The target was the dimerisation/phosphoacceptor domain-containing protein of a Chloroflexota signal transduction histidine kinase: MSDLWHMPEPSELSEPFVLPPLSQQPSRTEVAALLSAIKHDLVGLMQVMKIGLELLVREDLERDSAQEVLALIQENVERGFAYTRALEELVRQFRDEAS

The starting design was a 79-residue minibinder: DPISREEWERRIRQLIVDIFKVMGESLIALSEDDPEYAERISEIVPEGIEAAESGPEGVLKPIEQLEEILEEIIKELLR

The site was a largely hydrophobic helical surface, running from the target's Leu35 through Met46 and Met49 to Leu56, with Val77 and Phe81 alongside and Lys39, Lys50 and Arg95 supplying charge. The binder covered it mainly with its first and third helices. All structures and binding changes here were computed, not measured. Each candidate was made from, and compared with, the best design so far, the reference.

With Arg13 to Lys, the binder was predicted to hold the target more firmly, and this became the reference. Both side chains lay against the target's Leu56 from the first helix, so the contacts did not explain the gain.

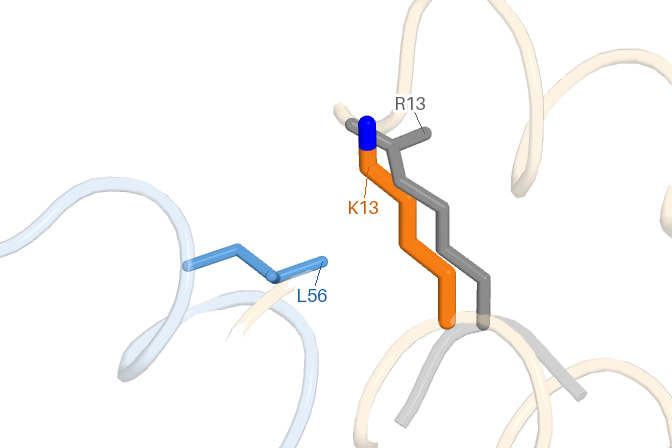
Arg13 to Lys beside the target's Leu56, with the old side chain gray, the new one orange and target residues blue. Dashes in these pictures mark polar contacts in a single prediction; only those that persist from model to model count as bonds in the text.

Trp8 to Leu was expected to weaken binding greatly. The first-helix indole had spanned the target's Leu55, Ala66 and Leu70. Leucine lost Leu55 and the pose shifted, suggesting that it was too small to bridge this patch.

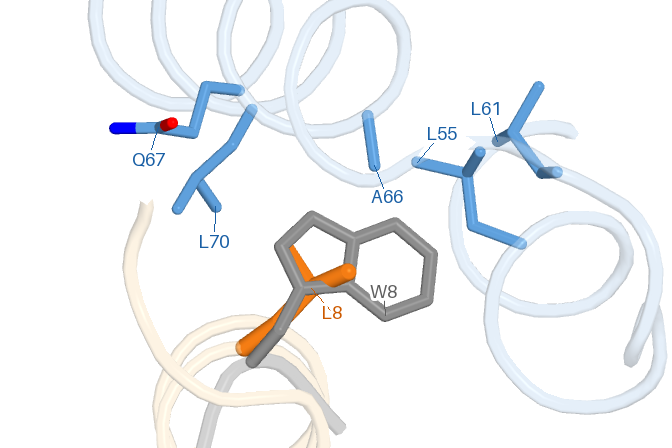
Trp8 to Leu near the target's Leu55, Ala66 and Leu70.

For Glu67 to Lys, in the third helix, the prediction was far looser binding. The glutamate had rested against the target's Met46 and formed a salt bridge with its Lys50. The variant could not be placed reliably, plausibly because attraction had become repulsion.

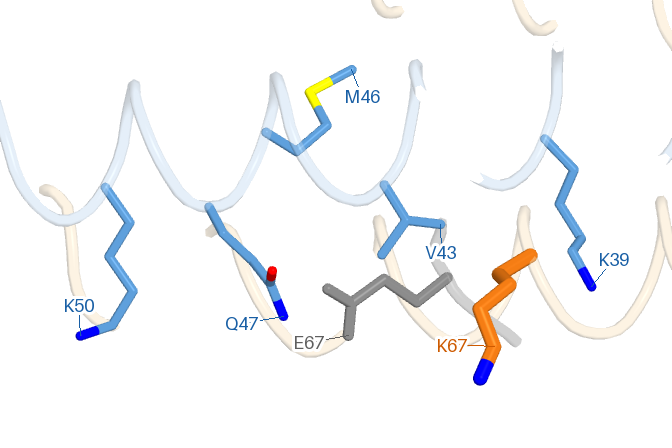
Glu67 to Lys near the target's Met46 and Lys50.

Following Ala29 to Val and Ile74 to Phe, modelled binding was worse. Valine made fuller contact with the target's Glu88 and Val91, while the third-helix phenylalanine kept the target's Lys39 and traded Leu35 for Ile38 and Leu42. The added bulk did not pay, though neither substitution could be blamed alone.

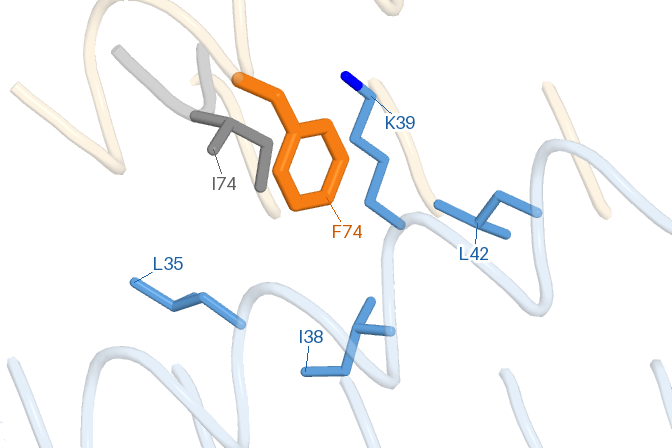
Ile74 to Phe among the target's Leu35, Ile38, Lys39 and Leu42.

With Glu9 to Tyr, the computed hold on the target was much weaker. Either residue met the target's Leu56 from the first helix. The ring found no new partner, and the contacts left the size of the loss unexplained.

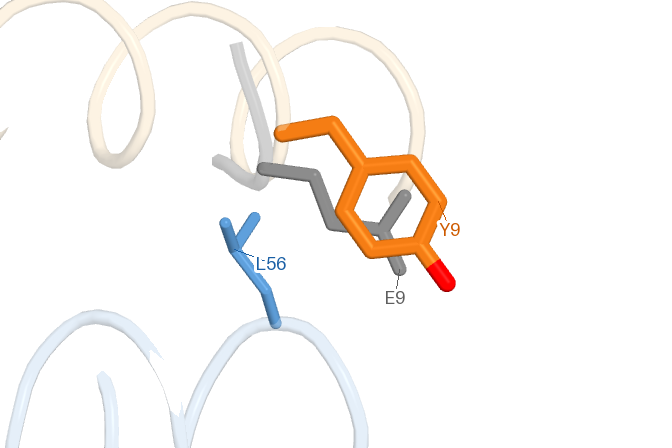
Glu9 to Tyr beside the target's Leu56.

Val22 to Asn with Glu57 to Thr was predicted to weaken binding sharply. The first-helix valine had fitted against the target's Gly80 and Phe81, and asparagine kept only Phe81. Threonine, in the third helix, settled against the target's Val57. Putting a polar amide on a nonpolar patch may have been costly, but it was not tested separately.

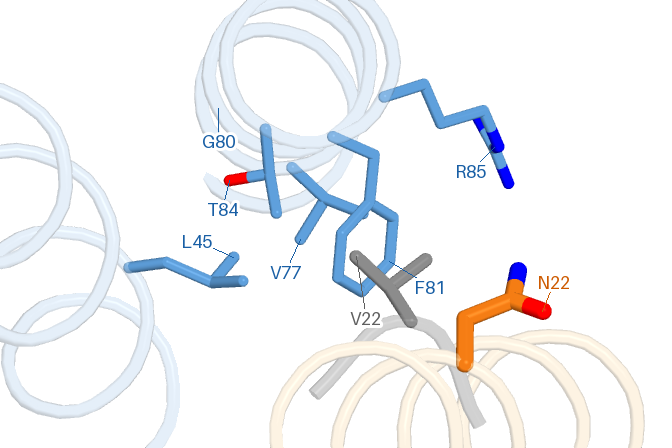
Val22 to Asn near the target's Gly80 and Phe81.

For Leu15 to Ala with Pro56 to Lys, the prediction was tighter binding, and the pair entered the reference. Both reduced contact. Leucine had leaned on the target's Ile73, Gln74 and Val77, whereas alanine only grazed Ile73 and Val77. The loop proline had met the target's Leu53 and Leu56, whereas lysine just brushed Leu53. Perhaps the helices seated more comfortably, but the credit could not be divided.

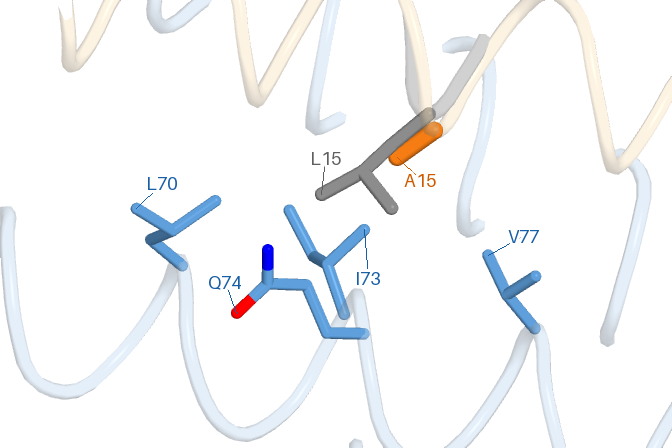
Leu15 to Ala facing the target's Ile73, Gln74 and Val77.

Following Met23 to Val, the target was expected to be bound about as well, so the reference stood. The shorter first-helix side chain kept the target's Leu45 and Met46 but no longer reached Leu42. A new backbone hydrogen bond between the binder's Val22 and the target's Thr84 may have compensated.

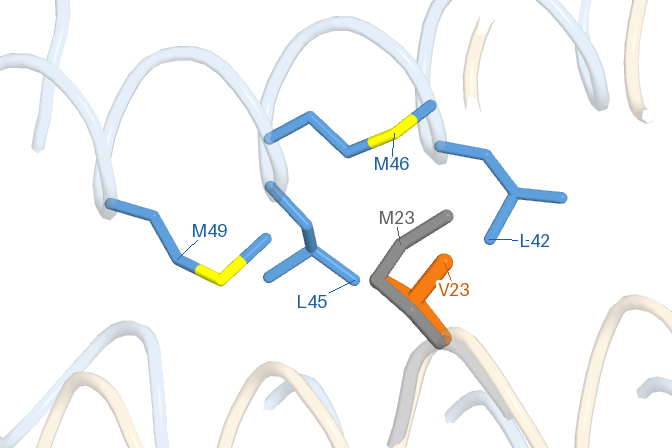
Met23 to Val among the target's Leu42, Leu45 and Met46.

With Arg5 to Asp, the modelled grip was less firm. From the start of the first helix, arginine had hydrogen-bonded to the backbone of the target's Leu55, Leu56 and Arg58. Aspartate, unable to donate such bonds, paired with the target's Arg63 instead. The pose shifted, and the binder's Trp8 lost the target's Leu55, so the new salt bridge seemed a poor exchange.

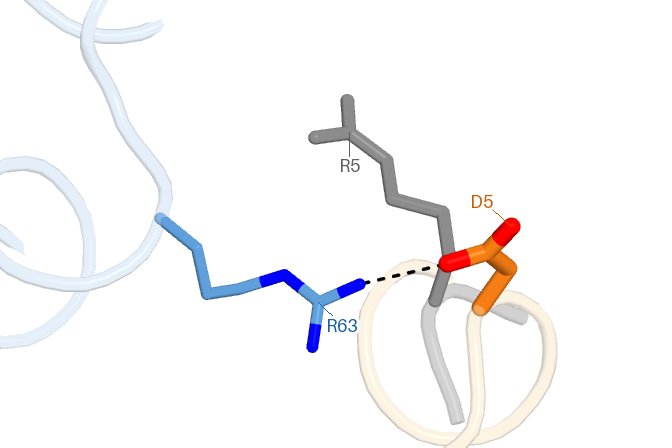
Arg5 to Asp near the target's Arg63, with the old binder laid onto the new pose.

Lys13 to Arg with Glu64 to Asp left predicted binding essentially unchanged and was not kept. Arginine still met the target's Leu56. Aspartate skimmed the target's Lys50, where glutamate had had no steady partner, and the binder's Glu67 lost its bridge to that lysine. The earlier advantage of Lys13 may therefore have depended on context.

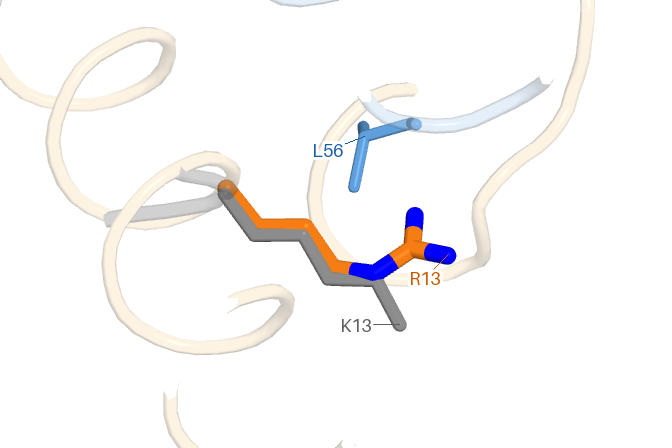
Lys13 to Arg beside the target's Leu56.

For Trp8 to Ile with Leu77 to Tyr, computed binding was far looser. The binder adopted a different pose. Isoleucine met the target's Trp5 and Leu70, giving up Leu55, Gln67 and the indole's hydrogen bond to the Ala66 backbone. Tyrosine, late in the third helix, left the target's Leu35 for Arg28 and Val31. Losing the indole was a likely contributor, given the earlier leucine result.

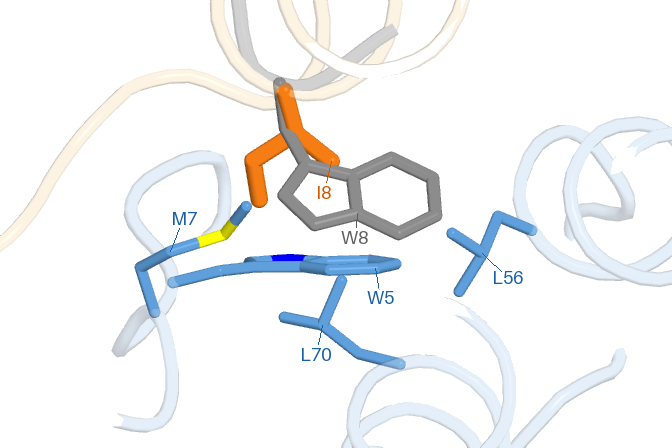
Trp8 to Ile near the target's Trp5 and Leu70, with the old binder laid onto the new pose.

Following Trp8 to Leu and Ile63 to Leu, binding was expected to be much worse. Leucine at position 8 kept just the target's Ala66 and Leu70, while position 63 retained its partners. The binder's Arg5 also lost its bonds to the target's Leu55 and Leu56 backbone. Trp8 to Leu had already been costly alone, so this said little about position 63.

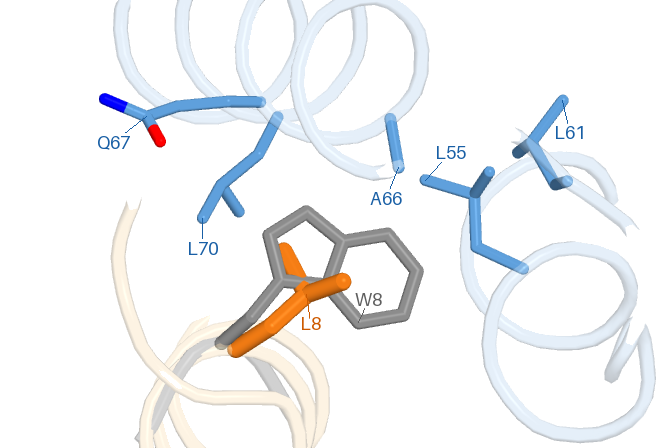
Trp8 to Leu near the target's Leu55, Ala66, Gln67 and Leu70.

With Glu9 to Asp and Glu32 to Val, the binder was predicted to hold about as firmly, and the reference stayed. Aspartate kept the acidic charge and the contact with the target's Leu56. In the loop, valine replaced a backbone hydrogen bond to the target's Arg95 with packing against Val91 and Arg95, apparently an even trade.

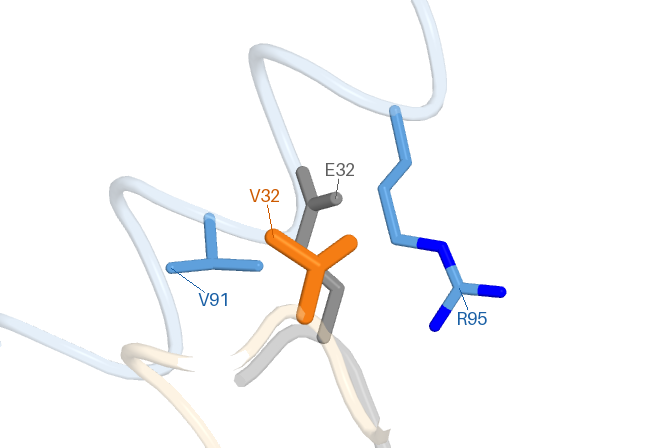
Glu32 to Val beside the target's Val91 and Arg95.

Asp18 to Tyr with Leu30 to Phe weakened modelled binding severely. On the first helix, aspartate had lain against the target's Val77 and Phe81, and leucine against its Ile38 and Leu87. No dependable arrangement emerged for the variant, so crowding by either ring remained a guess.

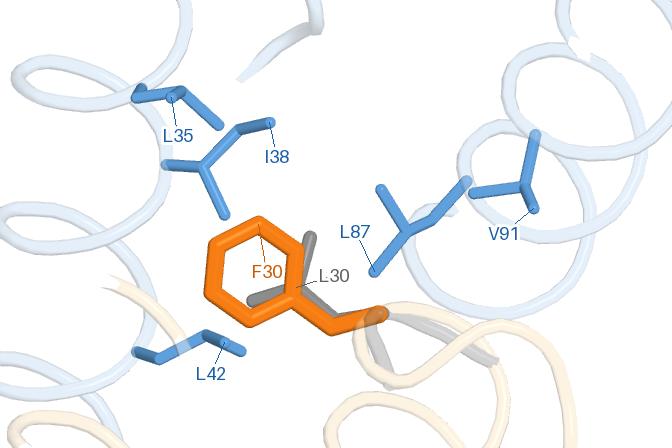
Leu30 to Phe near the target's Ile38 and Leu87, with the variant laid onto the earlier design's pose.

For Ala15 to Trp with Phe20 to Leu, the prediction was much looser binding. Tryptophan pressed against the target's Ile73, Val77 and Phe81, while position 20 exchanged the target's Met49 for Met46. The pose shifted, and the binder's Arg5 and Trp8 both lost the target's Leu55. The new indole may have pushed the first helix aside, though the lost phenyl ring could also have mattered.

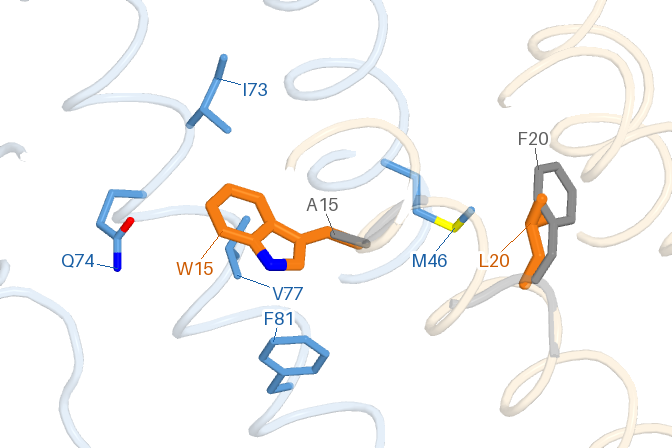
Ala15 to Trp and Phe20 to Leu near the target's Met46, Ile73, Val77 and Phe81, with the old binder laid onto the new pose.

Following Ile3 to Ser and Asp18 to Ile, computed binding was far worse. Position 3, in the opening loop, touched the target only lightly either way, and isoleucine at 18 kept the target's Val77 and Phe81. Yet backbone hydrogen bonds made by the binder's Arg5 and Trp8 were lost, hinting that the pair disturbed that end of the helix.

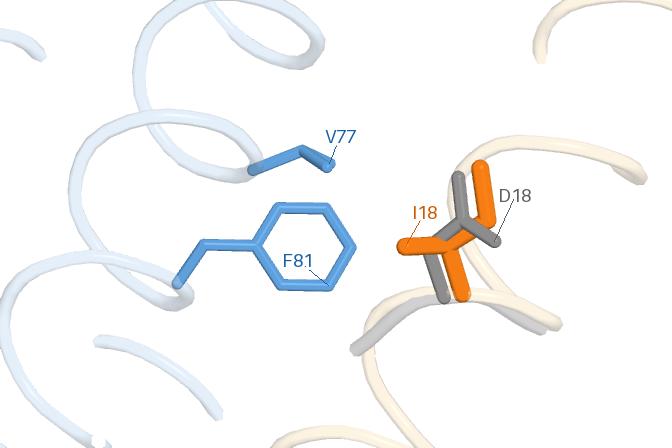
Asp18 to Ile beside the target's Val77 and Phe81.

With Met23 to Val and Glu32 to Val, the predicted hold was about the same, and neither was retained. As before, position 23 gave up the target's Leu42 and position 32 gained its Val91. Substitutions tolerated in separate candidates brought no benefit together.

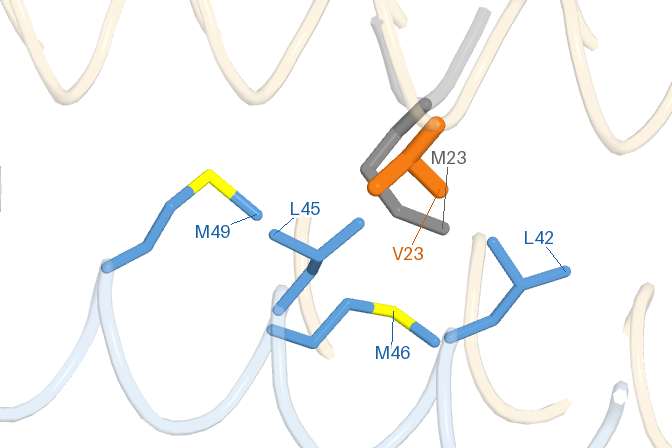
Met23 to Val near the target's Leu42, Leu45 and Met46.

Ile63 to Leu was expected to weaken binding greatly. Both third-helix isomers contacted the target's Met46, Met49 and Lys50, although the binder's distant Arg5 lost its bond to the target's Leu56 backbone. The contacts hardly explained so large a drop, but isoleucine's beta branch may have set the spacing between the helices.

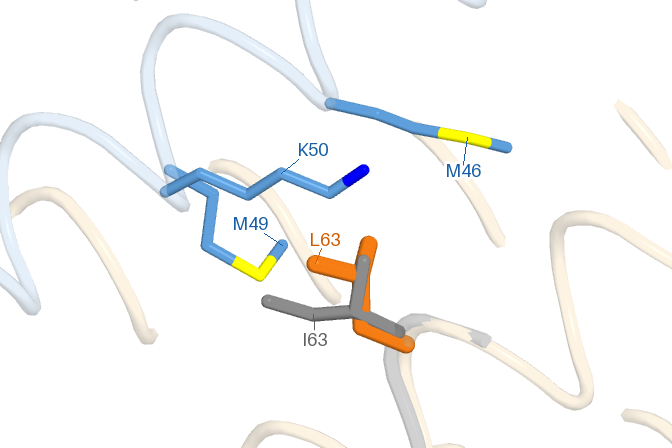
Ile63 to Leu against the target's Met46, Met49 and Lys50.

The best design overall carried Arg13 to Lys, Leu15 to Ala and Pro56 to Lys. It was predicted to bind far better than the start, with a confidently modelled interface: DPISREEWERRIKQAIVDIFKVMGESLIALSEDDPEYAERISEIVPEGIEAAESGKEGVLKPIEQLEEILEEIIKELLR

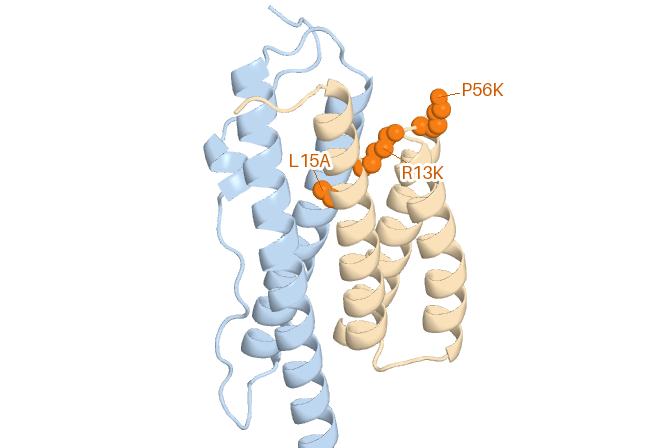
The final complex, with the target pale blue, the binder pale orange and the side chains that differ from the start as orange spheres.

The predictions favored a binder anchored by Trp8 across the target's Leu55, Ala66 and Leu70, with Arg5 donating hydrogen bonds to the nearby target backbone. Along the middle they favored closely fitted nonpolar side chains, specifically Ile63 against the target's Met46 and Met49, and probably Val22 against its Gly80 and Phe81. They also preferred an acid at binder position 67, opposite the target's Lys50.

Binder positions 23 and 32 accepted valine, and the pairing of a small Ala15 with Lys56 was favored despite making less contact. The things to avoid were shrinking Trp8, reversing the charge at 5 or 67, swapping Ile63 for leucine and adding aromatic bulk. Every candidate that introduced an aromatic ring was predicted to bind worse, although only Glu9 to Tyr was tested alone.